# Minibinder design against a Gracilimonas nucleotidyl transferase domain protein

The starting design was an 82-residue helical minibinder directed at a polymerase nucleotidyl transferase domain-containing protein from Gracilimonas. All structures and binding effects described here were computed, not measured.

Target sequence, possibly one domain of the protein: MEKAELHNIIREYFHEKPVRKVSVFGSYASGKEREESDVDILLELVHPVGLMELSRYKNDLEDLLEIKVDIGTESGISEHLAEEVRENASVVYEA

Starting design: PSIIEGFLFLYEMMQTLSAKEFREKLEIDANDPKVPEEIRDFSRRLIEIFDRHADSDDDEEELEEELEEAFEEAFERALENQ

A model of the two together, with the target as the first chain:
Amino acid sequence: MEKAELHNIIREYFHEKPVRKVSVFGSYASGKEREESDVDILLELVHPVGLMELSRYKNDLEDLLEIKVDIGTESGISEHLAEEVRENASVVYEA
Amino acid sequence: PSIIEGFLFLYEMMQTLSAKEFREKLEIDANDPKVPEEIRDFSRRLIEIFDRHADSDDDEEELEEELEEAFEEAFERALENQ
Repeated sequence: MEKAELHNIIREYFHEKPVRKVSVFGSYASGKEREESDVDILLELVHPVGLMELSRYKNDLEDLLEIKVDIGTESGISEHLAEEVRENASVVYEA
Repeated sequence: PSIIEGFLFLYEMMQTLSAKEFREKLEIDANDPKVPEEIRDFSRRLIEIFDRHADSDDDEEELEEELEEAFEEAFERALENQ
């Protein structure tokens, strides 16, 4: 799947969700992804959502992309992940 | 997602999110009638564990151990009910 198509699917999925910003980080952002690589996604939410709603986002995107997805939130990520995101993230959607 | 998939996601998020954010999200799930009762009940149990350790400068290791034990019990129970 091409990067532009992956970004478009993610963008369209989150357009109607309470999400202010969506970023891709990790191997898919740097272009170093392998067949087994997860798509690492960071969400900035308009309002807090629960874990089961985040699970729904993950599962839906895995169905659409046919790639394993790892979802985090900016307010909830560790300091280590926050640094990686600042260095490597590609912004896919910003409301 | 199934109950087991729900518990697995909670476990993954415990590893990924800060303790503060994870607890806040557990609270949302615990009060959401659209969330399965088993997940809501488990969320409340995890919140109780966090709150028991909230005033302590004690070893974060004890909190982690209790959380791990809670997940082990939840997985065992869910597998027995499949």

The binder sat over a target loop, Pro48 to Gly50, and the helix that follows it. Binder residues Phe9, Leu10, Met13, Phe22, Lys25 and Leu26 surrounded target Leu51, while Val35 and Ile39 lay against target Met52. Binder Ile28 covered the loop, and Asp29 hydrogen-bonded to the backbone of target Leu51 and Met52. At one edge, binder Leu17, Ser18 and Glu21 met the target around Ser75 and Gly76.

Each step applied several binder substitutions to the best design so far and was compared with that design.

## 1. G6N, L17M, E21D and D29P

Gly6 grazed target Met52, Leu17 and Glu21 lay against Gly76, and Asp29 bonded to the backbone of Leu51 and Met52. The modelled interaction got far weaker, with no reliable pose. Asp29 probably accepts hydrogen bonds from exposed amides at the start of the target helix, which proline cannot do.

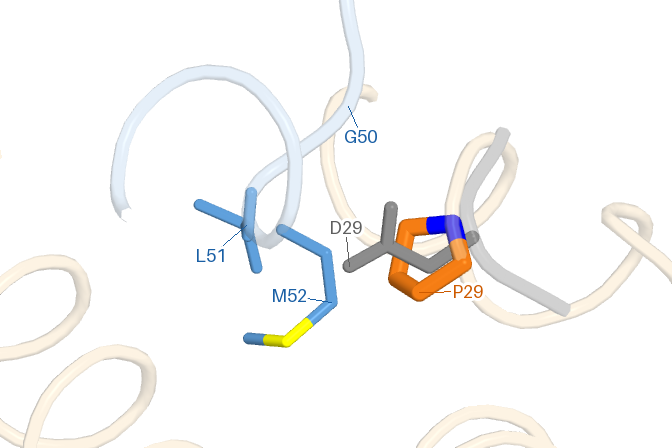
D29P overlaid on the earlier pose by target Gly50, Leu51 and Met52, with the old side chain gray, the new one orange and the target blue. Throughout, dashed lines are the polar contacts of just the one model drawn; the description keeps to bonds found in a majority of the models.

## 2. E21F, F22R, K25Q and V35S

Glu21 hydrogen-bonded to target Ser75 and Lys25 to the Val49 backbone, while Phe22 touched Leu51 and Val35 touched Met52. These substitutions were predicted to diminish binding sharply, and the binder could not be placed with confidence. Polar replacements for Phe22 and Val35 may have spoiled the hydrophobic surface facing the target.

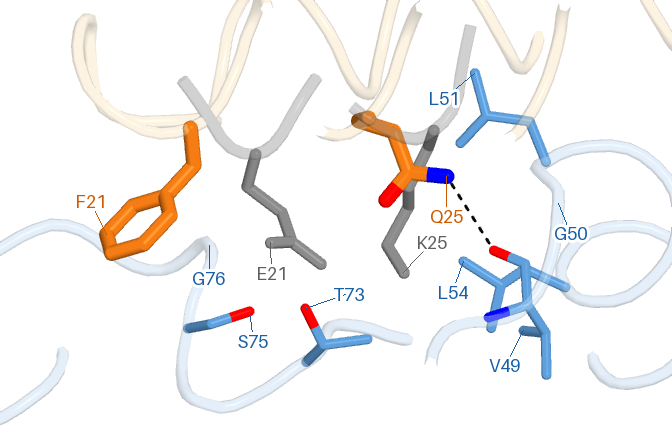
K25Q and E21F near target Val49, Leu51, Ser75 and Gly76.

## 3. G6F, T16A and L17Q

Gly6 only brushed target Met52, Thr16 skimmed Gly76 to Ser78, and Leu17 rested on Gly76. The modelled interaction got stronger, and all three substitutions were carried forward.

Phe6 packed against target Leu51, Met52 and Ser55, and binder Pro1 reached Asn59. Ala16 and Gln17 made only glancing contact with Gly76, and the hydrogen bonds from binder Ser18 and Lys25 disappeared. The ring plausibly filled space that glycine had left empty, though its effect was not isolated.

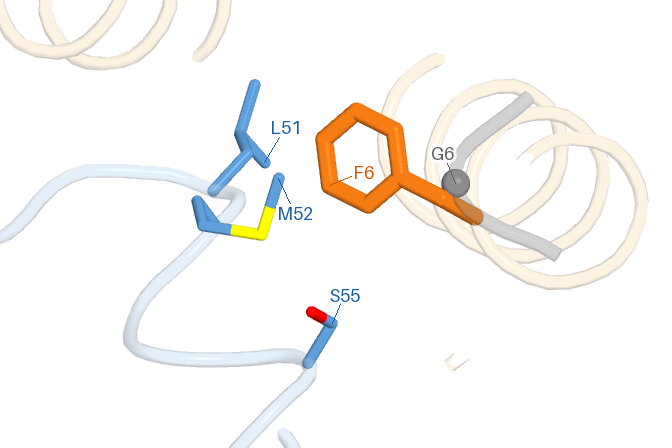
G6F beside target Leu51, Met52 and Ser55.

## 4. P1T, K25L, D29Y and I39M

Pro1 touched target Asn59, Lys25 lay along Leu51 and Leu54, Asp29 capped the target helix, and Ile39 met Met52. Predicted binding fell steeply, leaving no dependable pose. Tyrosine is uncharged and much larger than aspartate, so it probably could not take over the cap.

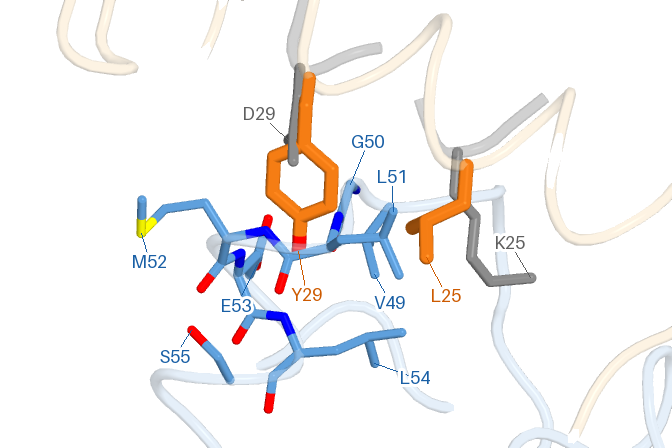
D29Y and K25L overlaid on the earlier pose near target Gly50, Leu51, Met52 and Leu54.

## 5. F9N, A16S, K25L and L26S

Phe9 spanned target Leu51, Leu54, Ser55 and Lys58. Ala16 grazed Gly76, and Lys25 and Leu26 both touched Leu51. The modelled interaction became much weaker.

Asn9 hydrogen-bonded to target Ser55 and Asn59, and binder Glu12 formed salt bridges with Lys58 and Lys68. However, Asn9 and Met13 no longer packed on Leu51, and Ser26 hardly reached it. The added polar contacts apparently could not make up for uncovering this leucine.

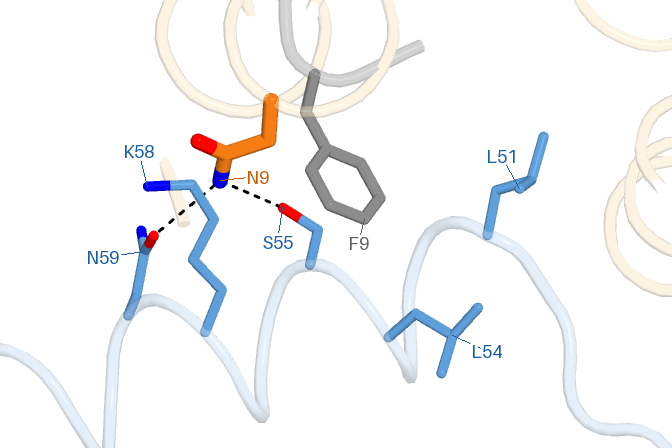
F9N beside target Leu51, Leu54, Ser55, Lys58 and Asn59.

## 6. F9I, L26H, I28L and D29E

Phe9 and Leu26 flanked target Leu51, Ile28 covered Pro48 to Gly50, and Asp29 held the backbone just beyond. The set was predicted to diminish binding greatly, and no credible pose emerged. Glutamate keeps the charge but may overshoot the backbone amides, and isoleucine lacks the broad face of Phe9.

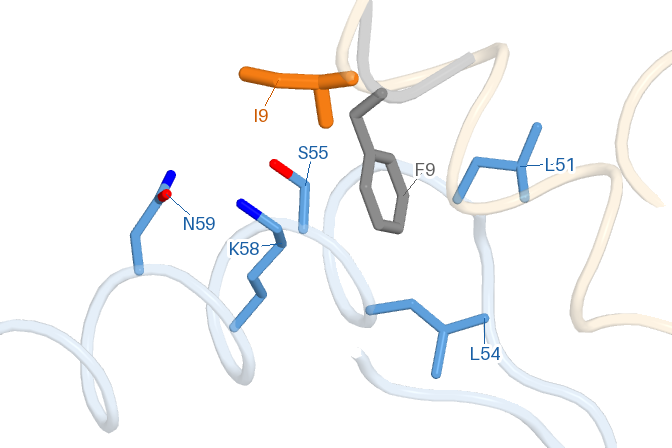
F9I near target Leu51, Leu54, Ser55 and Lys58.

## 7. F6L, E24A and K25F

Phe6 touched target Leu51, Met52 and Ser55, Glu24 touched Pro48, and Lys25 touched Leu51 and Leu54. The modelled interaction weakened.

Phe25 spread across target Val49, Gly50, Leu51, Leu54 and Thr73. But Leu6 kept only Met52, Ala24 left the interface, and binder Leu26 and Ile39 lost their packing. The new ring may have gained its contacts by displacing its neighbours.

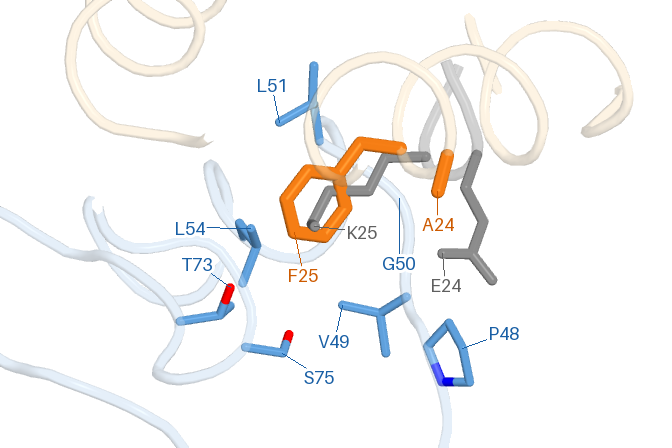
K25F and E24A near target Pro48, Val49, Leu51, Leu54 and Thr73.

## 8. F6L, E68M and E80A

Phe6 lay against target Leu51, Met52 and Ser55, whereas Glu68 and Glu80, on the binder's fourth helix, had no lasting target contact. Predicted binding was essentially unchanged, and the substitutions were not kept.

Leu6 again touched only Met52, while binder Lys25 picked up Gly50 and Asp29 picked up Met52. With the other substitutions away from the interface, this suggests that leucine can stand in at position 6.

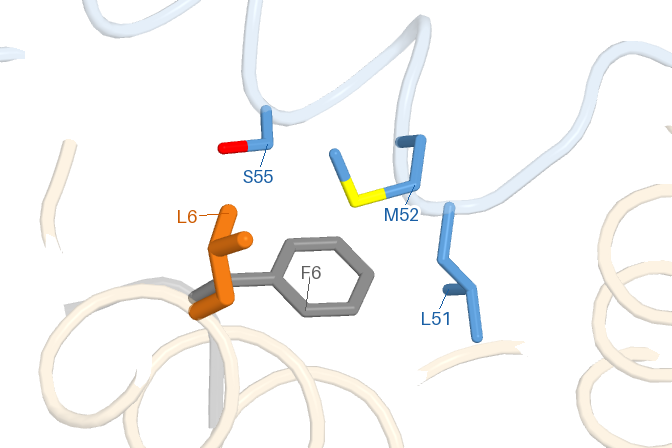
F6L beside target Leu51, Met52 and Ser55.

## 9. F6W, L10D and I39V

Phe6 and Leu10 both packed against target Leu51, and Phe6 and Ile39 against Met52. The modelled interaction lost much of its strength.

Trp6 reached only Met52, Asp10 scarcely met Leu51, and the shorter Val39 lost touch with the target. A carboxylate beside a buried leucine was likely costly, and the thinner cover on Met52 may have added to the loss.

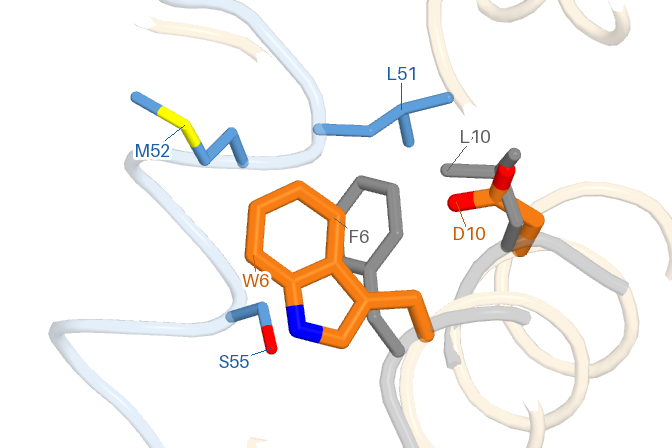
F6W and L10D near target Leu51, Met52 and Ser55.

## 10. F6Y, A16P, I28F and D29V

Phe6 sat on the target helix, Ala16 skimmed Gly76, Ile28 covered the Pro48 loop, and Asp29 bonded to the backbone of Leu51 and Met52. A large drop in binding was predicted, with no trustworthy pose. Valine's side chain cannot accept hydrogen bonds, and proline may have distorted the end of the binder's first helix.

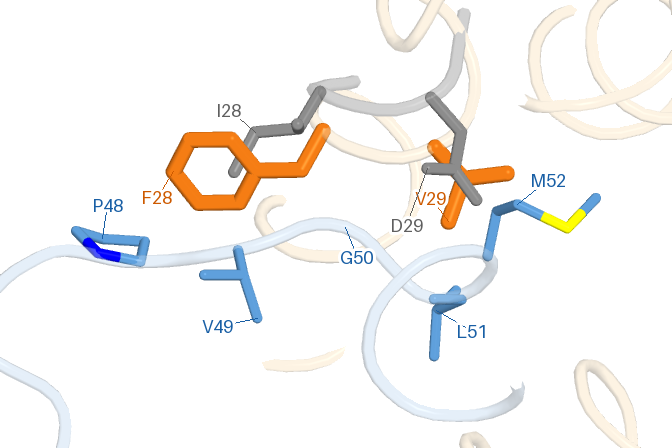
D29V and I28F overlaid on the earlier pose along target Pro48 to Met52.

## 11. E21H, L26W and I28T

Glu21 touched target Ser75 and bonded to the Gly76 backbone, Leu26 touched Leu51, and Ile28 lay over Pro48 to Gly50. The modelled interaction got far weaker, and the binder's position became uncertain. Tryptophan may have crowded Leu51, although the other substitutions could also be responsible.

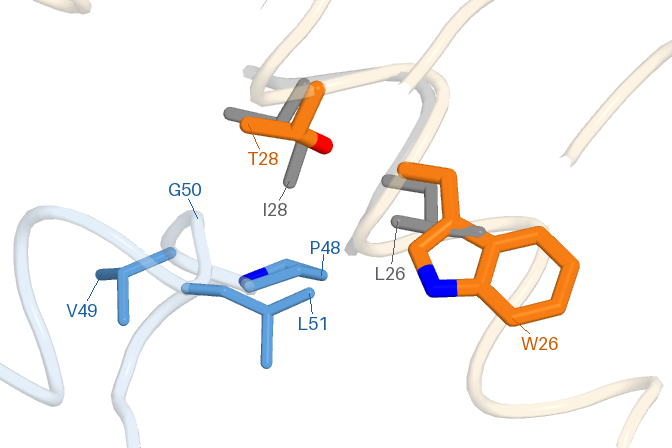
I28T and L26W overlaid on the earlier pose along target Pro48 to Leu51.

## 12. F9L, L26F and D29E

All three original residues touched target Leu51, with Asp29 also bonding to its backbone. The combination was predicted to diminish binding severely and gave no reliable pose. Each substitution preserved chemical character, so shape and reach seem to matter around this leucine.

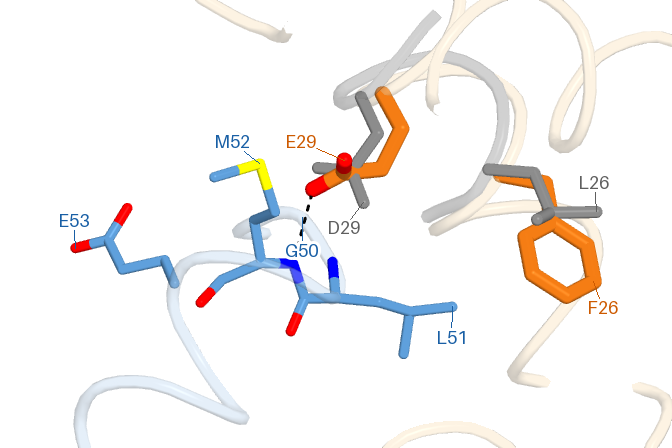
D29E and L26F near target Gly50, Leu51, Met52 and Glu53.

## 13. F22V, I28V, D29A and V35Y

Phe22 packed against target Leu51, Ile28 against the preceding loop and Val35 against Met52, while Asp29 capped the helix. The modelled interaction weakened drastically, without a settled pose. Alanine removed the capping group, and valine at position 22 probably left a gap beside Leu51.

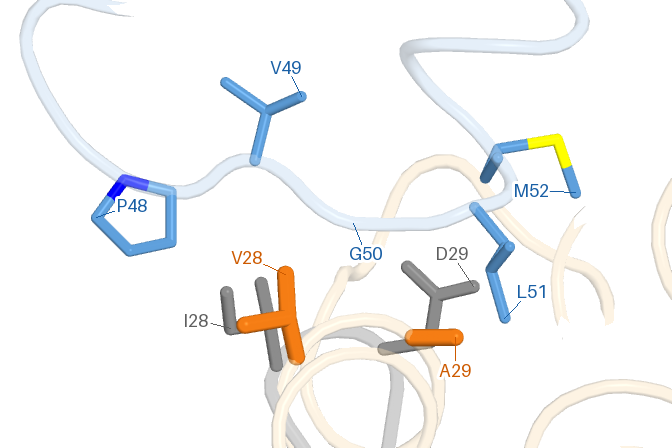
D29A and I28V overlaid on the earlier pose along target Pro48 to Met52.

## 14. F9P, E24D, I28G and V35I

Phe9 lay along the target helix, Glu24 and Ile28 touched Pro48, and Val35 touched Met52. Predicted binding was much poorer, and no convincing complex formed. Proline and glycine both destabilize helices, so the binder may have lost structure as well as packing.

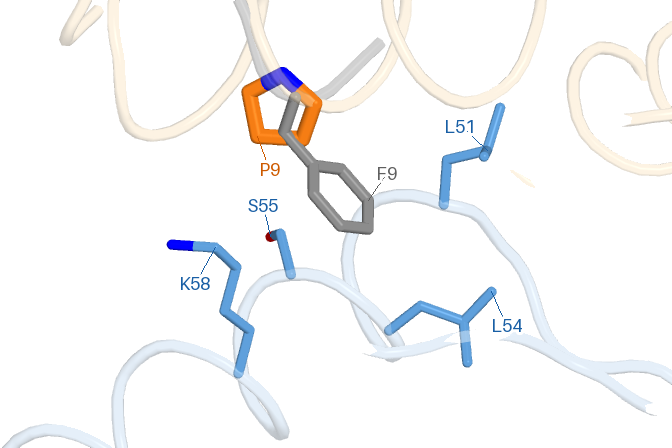
F9P overlaid on the earlier pose by target Leu51, Leu54, Ser55 and Lys58.

## 15. F6L, K25R and D29T

Phe6 and Lys25 both touched target Leu51, and Asp29 bonded to the backbone of Leu51 and Met52. The modelled interaction got much weaker, with no dependable pose. Leu6 had been tolerated in step 8 and arginine retains lysine's charge, so suspicion falls mainly on the loss of Asp29.

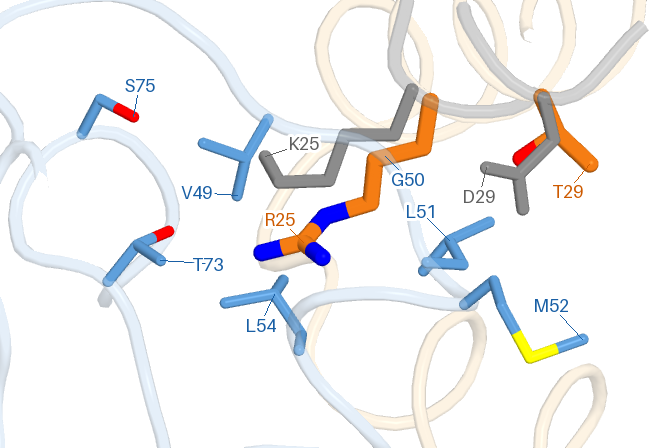
K25R and D29T overlaid on the earlier pose near target Val49, Leu51, Met52 and Thr73.

## 16. P1V, Q17T and K25R

Pro1 touched target Asn59, Gln17 brushed Gly76, and Lys25 ran along Leu51 and Leu54. The modelled interaction stayed about level, so the best design so far was retained.

Val1 kept the Asn59 contact, Thr17 packed on Gly76, and Arg25 added Gly50 and a hydrogen bond to the Val49 backbone. Arginine's tolerance here further implicates D29T in step 15.

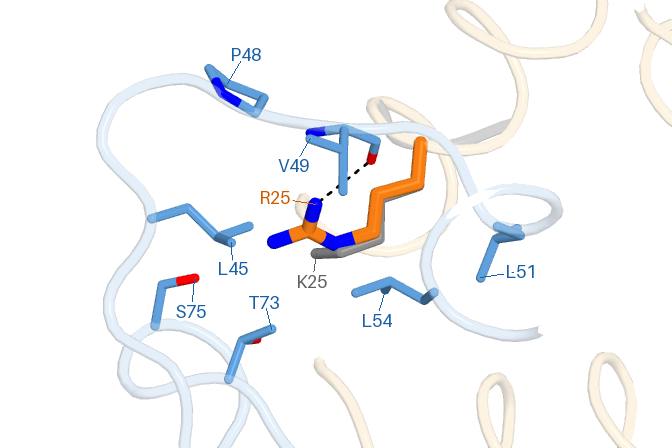
K25R near target Val49, Leu51, Leu54 and Thr73.

## 17. P1Q, S18P, I28V and F75Y

Pro1 touched target Asn59 and Ile28 covered Pro48 to Gly50, while binder Ser18 and Phe75 had no stable target contact. These substitutions were predicted to boost binding, and all four were carried forward.

Gln1 hydrogen-bonded to target Ser55 and Asn59, Pro18 and Gln17 packed on Gly76, and Lys25 gained a hydrogen bond to Thr73. Val28 kept the loop contacts, and Tyr75 stayed off the interface. The gain plausibly came from securing the edges while preserving the centre, though no single substitution can be credited.

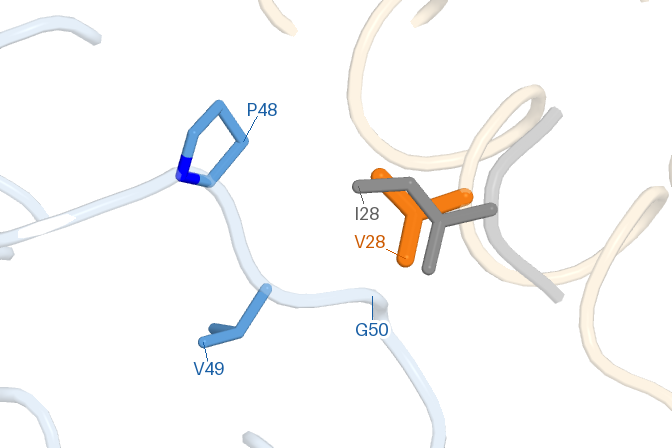
I28V beside target Pro48, Val49 and Gly50.

## 18. Q1F, F6L and I39M

Gln1 bonded to target Ser55 and Asn59, Phe6 touched Leu51, Met52 and Ser55, and Ile39 touched Met52. The modelled interaction got weaker.

Phe1 touched Asn59 without hydrogen bonding, Leu6 kept only Met52, Met39 barely reached it, and binder Phe9 slipped off Leu51. Since Leu6 had been tolerated earlier, the substitutions at positions 1 and 39 are the likelier causes.

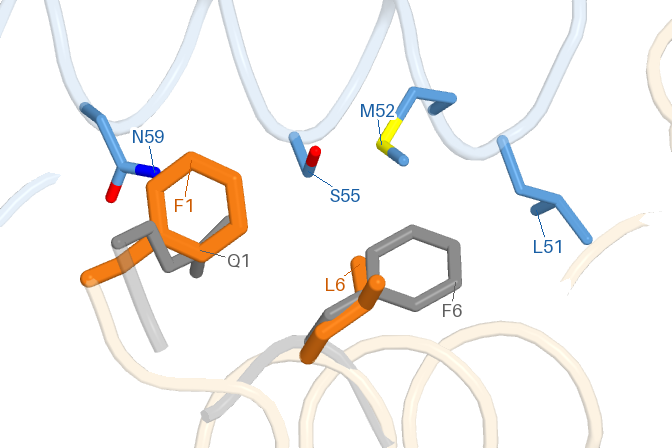
F6L and Q1F near target Leu51, Met52, Ser55 and Asn59.

## 19. A16S, E21D, K25R and L26F

Ala16 grazed target Gly76, Glu21 packed on Ser75 and Gly76, Lys25 bonded to Thr73, and Leu26 touched Leu51. The set was predicted to diminish binding.

Arg25 hydrogen-bonded to target Val49, Thr73 and Ser75, but Ser16 lost contact and Asp21 largely withdrew. Phe26 stayed on Leu51 while binder Phe9 and Leu10 came off it, suggesting that the larger ring pushed the first helix away.

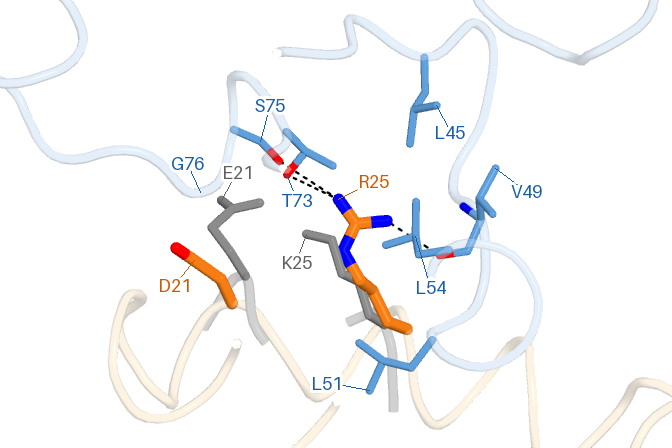
K25R and E21D near target Val49, Thr73, Ser75 and Gly76.

## What the target wants from a binder

The best design came from step 17 and combined P1Q, G6F, T16A, L17Q, S18P, I28V and F75Y. Its modelled interaction was far stronger than the starting design's, and its interface was predicted with confidence.

Final design: QSIIEFFLFLYEMMQAQPAKEFREKLEVDANDPKVPEEIRDFSRRLIEIFDRHADSDDDEEELEEELEEAFEEAYERALENQ

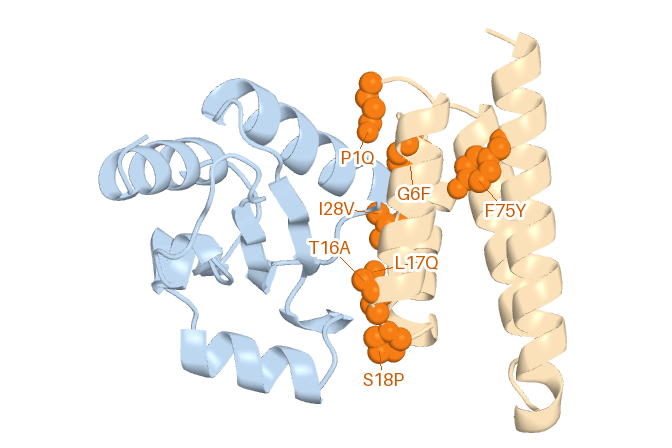
The final complex, with the target pale blue, the binder pale orange and side chains that differ from the start as orange spheres.

The predictions favor a close hydrophobic enclosure of target Leu51, built from binder Phe9, Leu10, Met13, Phe22 and Leu26, with Val35 and Ile39 against target Met52. At position 6, phenylalanine bridged both target residues, though leucine was tolerated. They also favor Asp29 at the start of the target helix. Every variant replacing it, even with glutamate, lost a reliable pose, although it was never substituted alone.

At the edges, the predictions favor valine or isoleucine at position 28 over the target's Pro48 loop, and lysine or arginine at 25. Gln1 suited target Ser55 and Asn59, while Pro18 and Glu21 suited the surface around Gly76.

They argue against polar replacements in the hydrophobic enclosure, bulkier rings at position 26, proline or glycine in the contacting helices, and extra polar contacts bought at the expense of packing on target Leu51.